Designing a Minibinder for a DUF86 Domain-Containing Protein

How does a small protein grip a surface where oily side chains lie among charged ones? The target, a DUF86 domain-containing protein from Aquibium, offers a largely helical site that mixes isoleucines and leucines with aspartates, basic residues and a histidine. A binder must cover the nonpolar patches without leaving buried polar groups unpaired.

Target sequence: MSSTKSPVVRLLHIRHDIEAMIASVDGMADQEIVASHIHRRALERSIEIVSEAAKALPDWLRETEPKIPWKDIIGIGNLLRHEYYRIDDTTMLSILRIHLPTLLDAVGRMERRVPGTSA

Starting binder, 77 residues: SEELKEKGYKAMRDLAKENPNALSAAYLPLSGSKADSPEAEKAKKAQEVFKKALEMLLKGDPKALEWLKEKIKELEQ

The predicted pose of the binder on its target:
């Protein structure tokens, strides 16, 4: 039901979640971030939310950003829910410093491709 | 040292945007992937490369970016 409705809403949820996550570590040193159990759990939850929203996007829309590893993004949500997977320090920083900014840029491009997206 | 880390993260983001295998590797373990598929092997190698490069950057190793660039060339084969 929800998977074919409003891709605008799905993209906005992804963007909002990424922006919140990036803002939550603004001004923190890398060592402070990886020492924070609260930020680690927040990132793990954030990835689950992004994963579900990305899964709900139409195939054609994900195909407009083929360099984004959609299968990995969607798959990690399953891993986090089922395996009690915990993101280690290096992965946490890689996601926060490299992946999330890159995905945010792609989401912005995708939003411009969907009619009715508010800027 | 903080300047080196910031330059390193920017360089890694730029490399990830240009190289799909590098972006996949910087991101996440492969979920549901076939263990022996060529795609899974390439992704695992790229993930190890990015993880090591990031560890080098965090230790302040000035060779991290040069090492990463060499390894990315190998992955693009």
């Amino acid at each position: 039901m929800s998977s074919t409705k409003s891709p605008v809403v799905r993209l906005l949820h992804i963007r909002h979640d990424i922006e919140a996550m990036i803002a939550s570590v603004d001004g923190m040193a890398d060592q402070e971030i990886v020492a924070s159990h609260i930020h680690r759990r927040a990132l793990e939850r954030s990835i689950e939310i992004v994963s579900e929203a990305a899964k709900a996007l139409p195939d054609w829309l994900r195909e407009t950003e083929p360099k984004i590893p959609w299968k990995d993004i969607i798959g990690i949500g399953n891993l986090l829910r089922h395996e009690y997977y915990r993101i280690d320090d290096t992965t946490m920083l890689s996601i926060l410093r490299i992946h999330l900014p890159t995905l945010l840029d792609a989401v912005g491009r995708m939003e411009r491709r969907v009619p009715g997206t508010s800027a | 040292s903080e300047e080196l880390k910031e330059k390193g993260y920017k360089a890694m983001r730029d490399l990830a945007k240009e190289n799909p295998n590098a972006l996949s590797a910087a991101y996440l373990p492969l979920s549901g992937s076939k263990a022996d598929s060529p795609e899974a092997e390439k992704a695992k190698k790229a993930q190890e490369v990015f993880k090591k490069a990031l560890e080098m950057l965090l230790k302040g190793d000035p060779k991290a970016l040069e090492w990463l660039k060499e390894k990315i060339k190998e992955l693009e084969q």

Every structure and binding outcome here is computed, and none comes from measurement. Each candidate mutates the running best, initially the starting binder.

1. Does mutating Tyr9 to Phe, Pro20 to Met, Leu23 to Phe and Ser31 to Asn disrupt association with the target? Yes, predicted association is severely disrupted, and no reliable pose emerges. Tyr9, in the binder's first helix, hydrogen-bonds to target Asp30, which Phe cannot do without a hydroxyl. In the second helix, Pro20 rests on target Lys67 and Leu23 on Ile68, Pro69 and Thr102, so larger replacements may crowd them. No single mutation can be blamed.

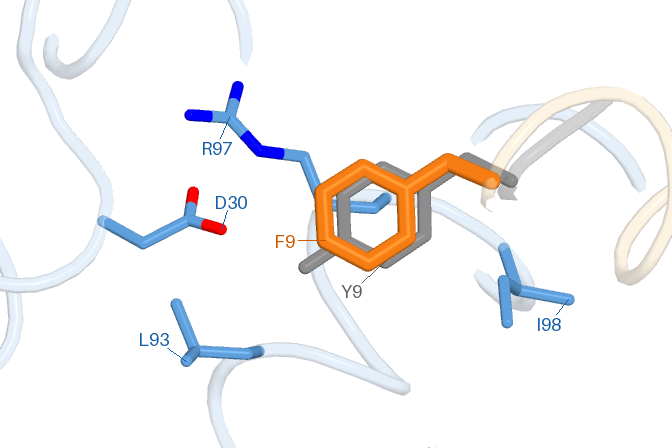
Tyr9 to Phe near target Asp30, Leu93, Arg97 and Ile98, with the old side chain gray, the new one orange and target residues blue. These views use one predicted model apiece and draw its polar contacts as dashes; the text follows the consensus of the predictions, so the two can differ.

2. Does the candidate with Tyr9 to Arg, Leu23 to Asp and Ser31 to Tyr retain less affinity than the running best? Yes, it is predicted to retain far less, with no dependable placement. Arg could pair with target Asp30, but it replaces a ring lying against target Arg97 and Ile98. Asp puts a charge beside nonpolar residues, while Tyr enlarges a loop residue that only grazes the target.

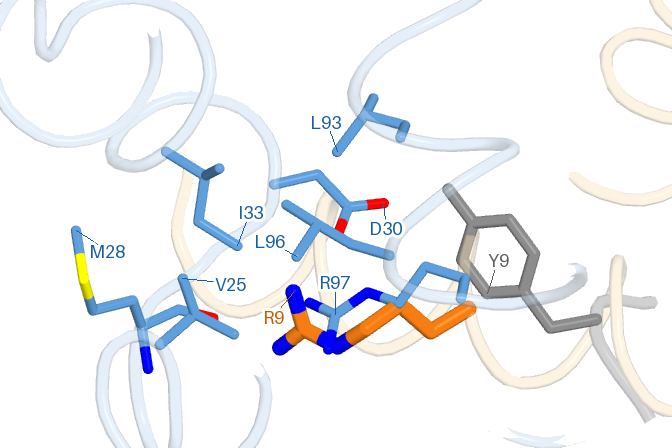
Tyr9 to Arg, overlaid on the earlier pose, near target Asp30, Leu93 and Arg97.

3. Is Ser24 to Glu worth pursuing for binding? No, it is predicted to bind worse, and its pose is uncertain. Ser24, in the second helix, hydrogen-bonds to target Asp72. Glu probably replaces that pairing with repulsion between two acids.

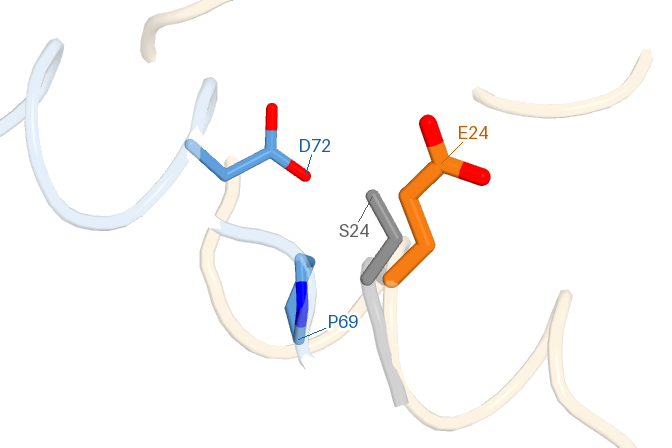
Ser24 to Glu beside target Pro69 and Asp72.

4. What is the expected binding outcome of Leu23 to Asn, Leu28 to Lys and Leu58 to Val? Binding is likely improved, and this becomes the running best. Asn23 gives up packing on target Ile68 and Thr102, keeps Pro69, and hydrogen-bonds to His99 and the Lys67 backbone. In the binder's loop, Lys28 forms a salt bridge with target Asp72, which Leu hardly reached. Val58, in the third helix, keeps target Leu93 but leaves Asp30. The new polar pairings plausibly help, though none is tested alone.

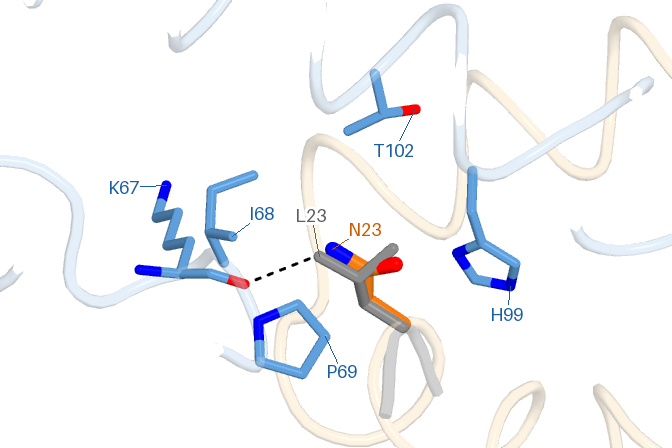
Leu23 to Asn among target Lys67, Ile68, Pro69, His99 and Thr102.

5. With Arg13 to Trp, Asn23 to Ser, Lys28 to Asp and Leu54 to Phe, does the binder still hold on as well? No, its modelled hold is much weaker, and no trustworthy pose remains. Arg13 hydrogen-bonds to the backbone of target Arg97, a reach Trp may not match. Ser may be too short for Asn23's bonds, Asp28 would face the like-charged target Asp72, and Phe adds bulk where Leu54 meets target Thr90 and Ser94.

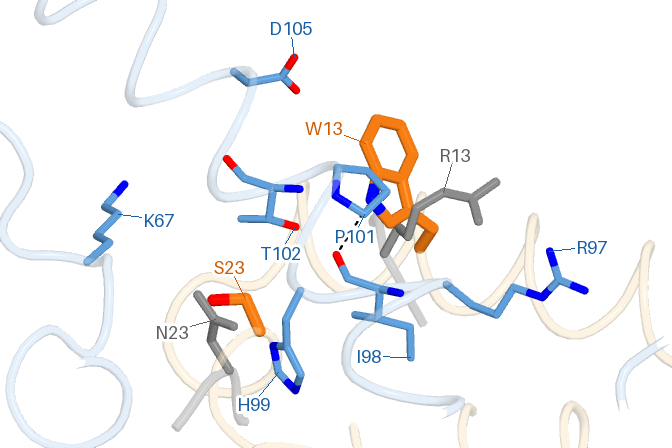
Arg13 to Trp and Asn23 to Ser near target Lys67, Arg97, Ile98, His99 and Pro101.

6. Do Pro20 to Leu, Ala26 to Arg and Lys28 to Glu disrupt association? Yes, the computed disruption is large, leaving the pose unresolved. Ala26 sits against target His99, where Arg may not fit. Glu28 reverses the charge facing target Asp72, and Leu20 removes the rigid ring that touches target Lys67.

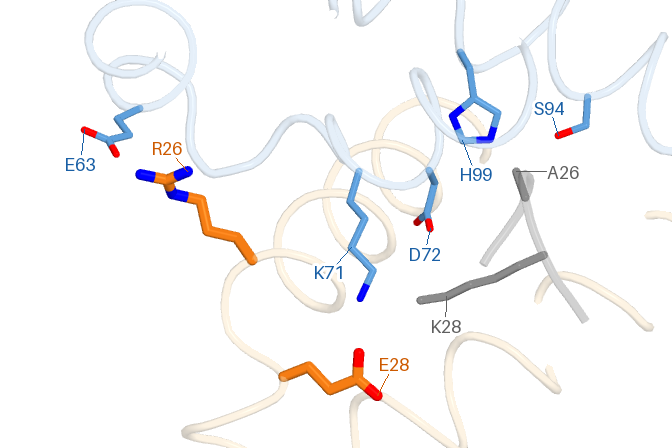
Ala26 to Arg and Lys28 to Glu, overlaid on the earlier pose, near target Lys71, Asp72, Ser94 and His99.

7. Does the candidate with Pro20 to Asp, Lys28 to Tyr and Leu54 to Arg retain less affinity? Yes, much less is predicted, without a credible pose. Asp20 might attract target Lys67, but Tyr28 cannot form a salt bridge, and Arg54 brings a long, charged chain into Leu54's packing site. Any of the three could contribute.

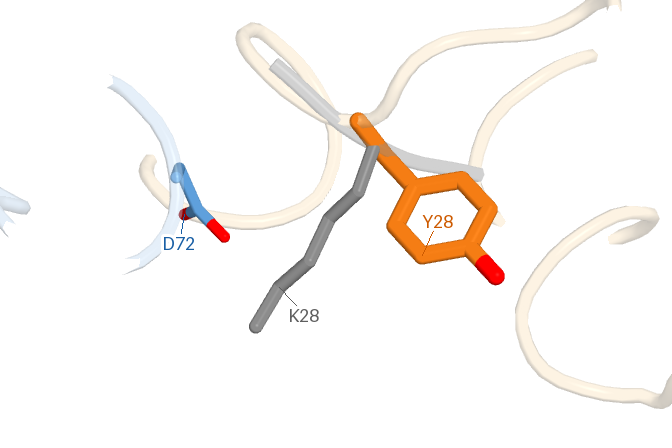
Lys28 to Tyr beside target Asp72.

8. Are Lys17 to Glu, Phe50 to Thr and Leu54 to Ser worth pursuing? No, predicted binding is far worse, and the binder finds no convincing position. Glu17 forfeits a salt bridge to target Asp105. In the third helix, Phe50 covers target Ile98 and His99, and shrinking both it and Leu54 to small polar residues probably strips away useful packing.

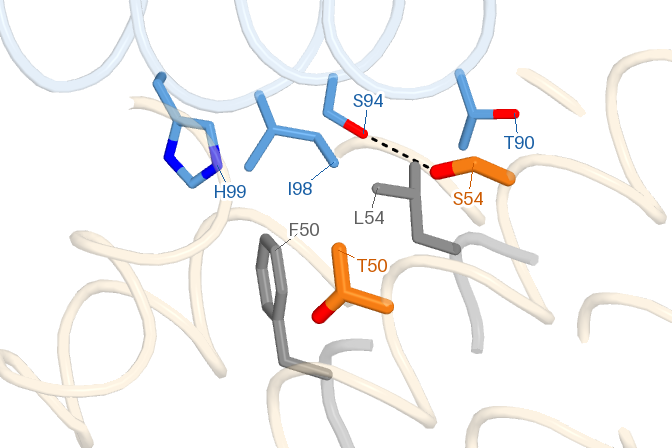
Leu54 to Ser and Phe50 to Thr facing target Thr90, Ser94, Ile98 and His99.

9. What should we expect from Tyr27 to Gly? Binding is likely impaired. Tyr27, in the second helix, lies against target Pro69, Asp72, Ile73, Ile95 and His99, whereas Gly makes no lasting contact. The pose shifts, Asn23 loses its hydrogen bond to His99, and Ala26 leaves that residue too. The ring therefore seems to anchor its neighbors as well as itself.

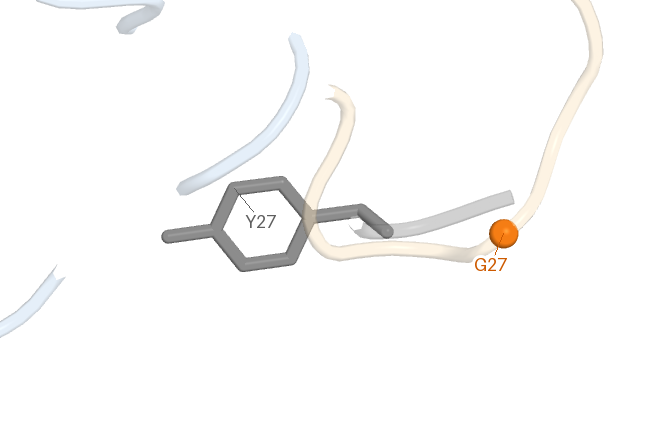
Tyr27 to Gly, with the old binder overlaid on the new pose and no target residue near enough to draw.

10. With Asn23 to Gln, Lys28 to His, Phe50 to Gln and Leu54 to Thr, does the binder hold on as well as before? No, it is predicted to hold less well. Gln23 keeps the bond to the target's Lys67 backbone but only rests against His99. His28 touches target Asp72 without a salt bridge, and Thr54 loses target Ser94. Gln50 trades its packing for a hydrogen bond to His99, and Ser24 regains one to Asp72, apparently too little to compensate.

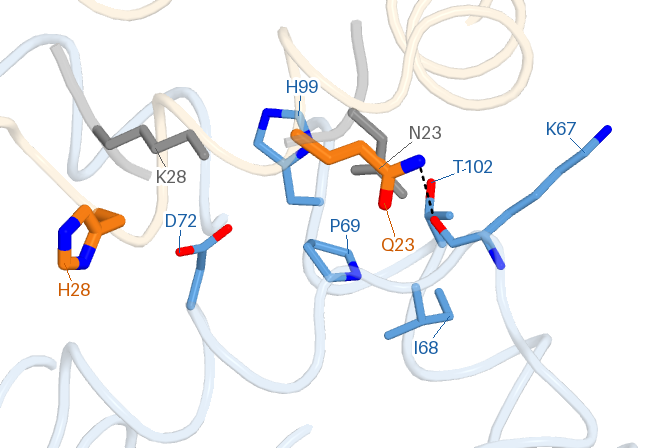
Asn23 to Gln and Lys28 to His near target Lys67, Pro69, Asp72 and His99.

11. Do Glu2 to Arg, Lys5 to Leu, Lys17 to Leu and Ala26 to Gln disrupt association? Yes, severely in the prediction, which yields no reliable pose. Glu2 has no stable target contact, but the two lysines form salt bridges from the first helix to target Asp30 and Asp105. Leu can make neither, and Gln26 may crowd target His99.

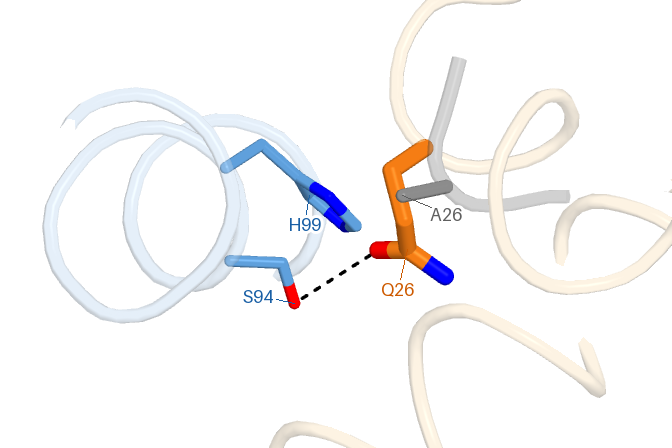
Ala26 to Gln near target Ser94 and His99.

12. Does the Ala16 to Val candidate retain less affinity? No, it is predicted to hold more and becomes the running best. Ala16, in the first helix, only brushes target Ile98 and Thr102, while Val packs against both. Its two extra methyl groups probably fill a small gap, and as the only mutation it earns the credit.

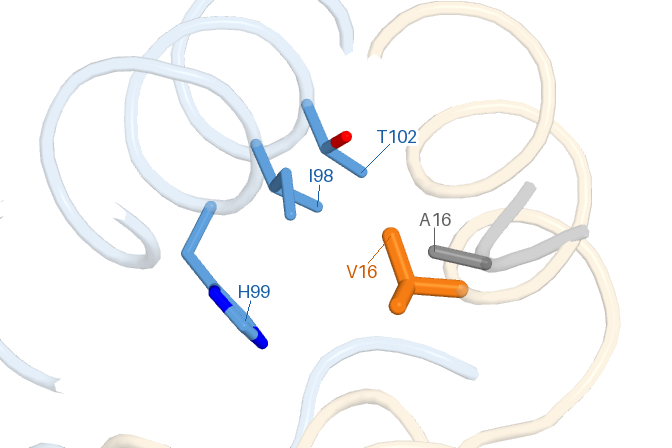
Ala16 to Val beside target Ile98, His99 and Thr102.

13. Are Met12 to Arg, Pro29 to Gln and Phe50 to Gln worth pursuing? No, expected binding is far worse, with no settled pose. Met12 and Phe50 both cover target Ile98, and charged or polar replacements probably suit that oily side chain poorly. Pro29 scarcely reaches target Leu79, although losing it could loosen the binder's loop.

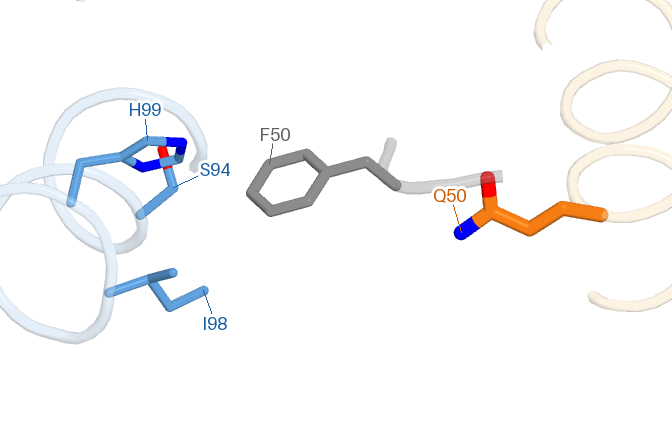
Phe50 to Gln, overlaid on the earlier pose, near target Ser94, Ile98 and His99.

14. What outcome is expected from Ser24 to Ala, Tyr27 to Trp, Lys28 to Ala and Lys42 to Glu? Binding is likely improved, giving a new running best. Trp27 keeps target Asp72, Ile73, Ile76 and His99, leaves Pro69, and reaches Ile47 and Leu100. Ala24 preserves packing on target Pro69 and Asp72, while position 42 has no steady contact before or after. Ala28 still touches Asp72 but drops the salt bridge, so that bridge is dispensable here. The larger ring is a plausible source of the gain, but it is not isolated.

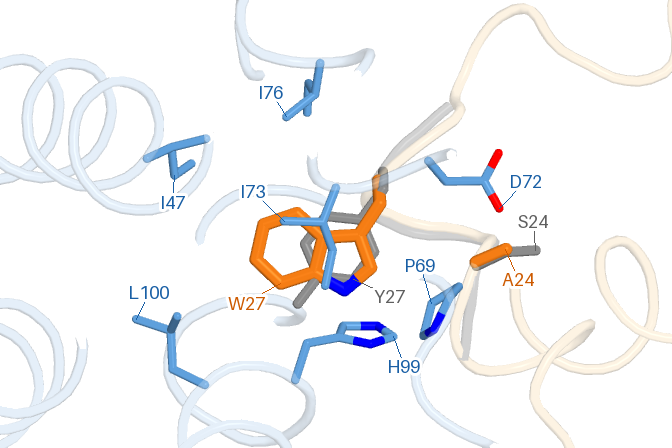
Tyr27 to Trp and Ser24 to Ala among target Ile47, Pro69, Asp72, Ile73, Ile76, His99 and Leu100.

15. With Tyr9 to Gly, does the binder still hold on as well? No, its predicted hold is far weaker, and the pose becomes unreliable. Gly removes both the hydrogen bond to target Asp30 and the packing on Arg97 and Ile98, and it may also destabilize the helix. This lone mutation shows that the position matters without separating those effects.

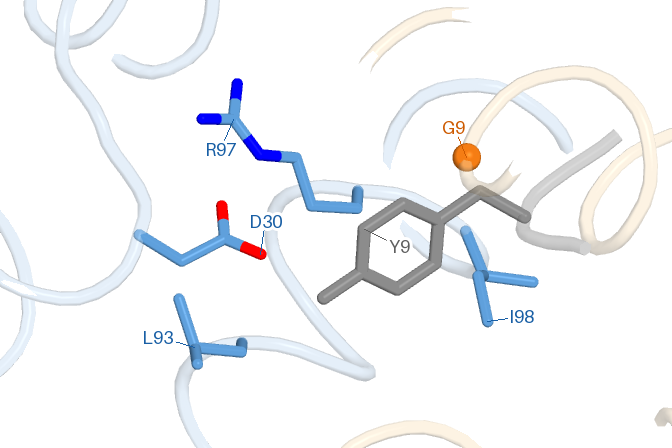
Tyr9 to Gly near target Asp30, Leu93, Arg97 and Ile98.

16. Do Arg13 to Lys, Val16 to Ala, Ala26 to Ile and Phe50 to Leu disrupt association? Yes, modelled association is badly disrupted, with no dependable pose. Ala16 undoes an earlier gain, and Lys13 may miss the target's Arg97 backbone. Ile26 adds bulk against target Ile95 and His99, while Leu50 offers Ile98 and His99 less surface than a ring does.

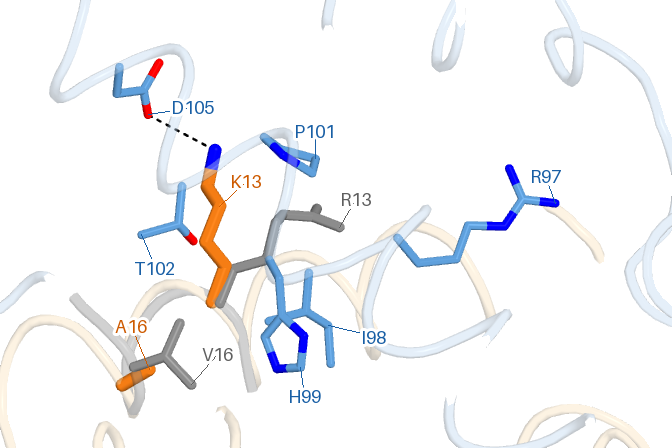
Arg13 to Lys and Val16 to Ala near target Arg97, Ile98, Pro101 and Thr102.

The overall best is candidate 14, which has a confidently modelled interface and is predicted to bind far better than the start. It carries Ala16 to Val, Leu23 to Asn, Ser24 to Ala, Tyr27 to Trp, Leu28 to Ala, Lys42 to Glu and Leu58 to Val.

Final binder: SEELKEKGYKAMRDLVKENPNANAAAWAPLSGSKADSPEAEEAKKAQEVFKKALEMLVKGDPKALEWLKEKIKELEQ

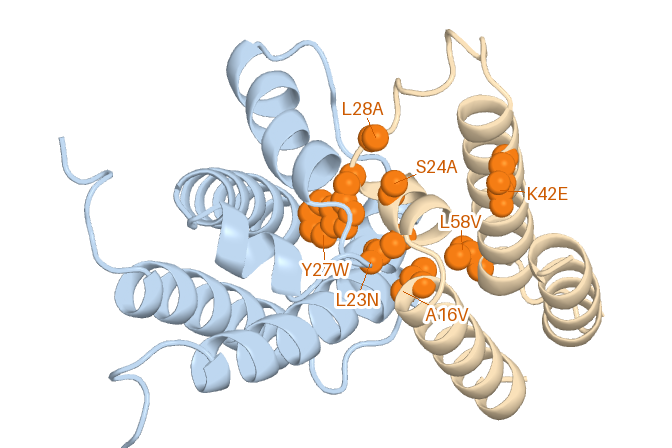
The final complex, with the target pale blue, the binder pale orange and side chains that differ from the start as orange spheres.

What does this target want? The predictions favor a large aromatic at binder position 27, against target Ile73, Ile76 and His99. They favor nonpolar cover for target Ile98 from Tyr9, Met12, Val16 and Phe50, with Tyr9 also bonding to Asp30. Single mutations support the roles of positions 9, 16 and 27. With less certainty, the predictions favor Arg13 reaching the target's Arg97 backbone, Asn23 bonding to His99, small residues at 24 and 26, and Leu54 against Thr90 and Ser94.

They disfavor Gly at 9 or 27 and an acid at 24, beside target Asp72. Acids at 28, bulk at 26 and polar replacements at 12, 50 or 54 also look best avoided, although each appears only alongside other mutations.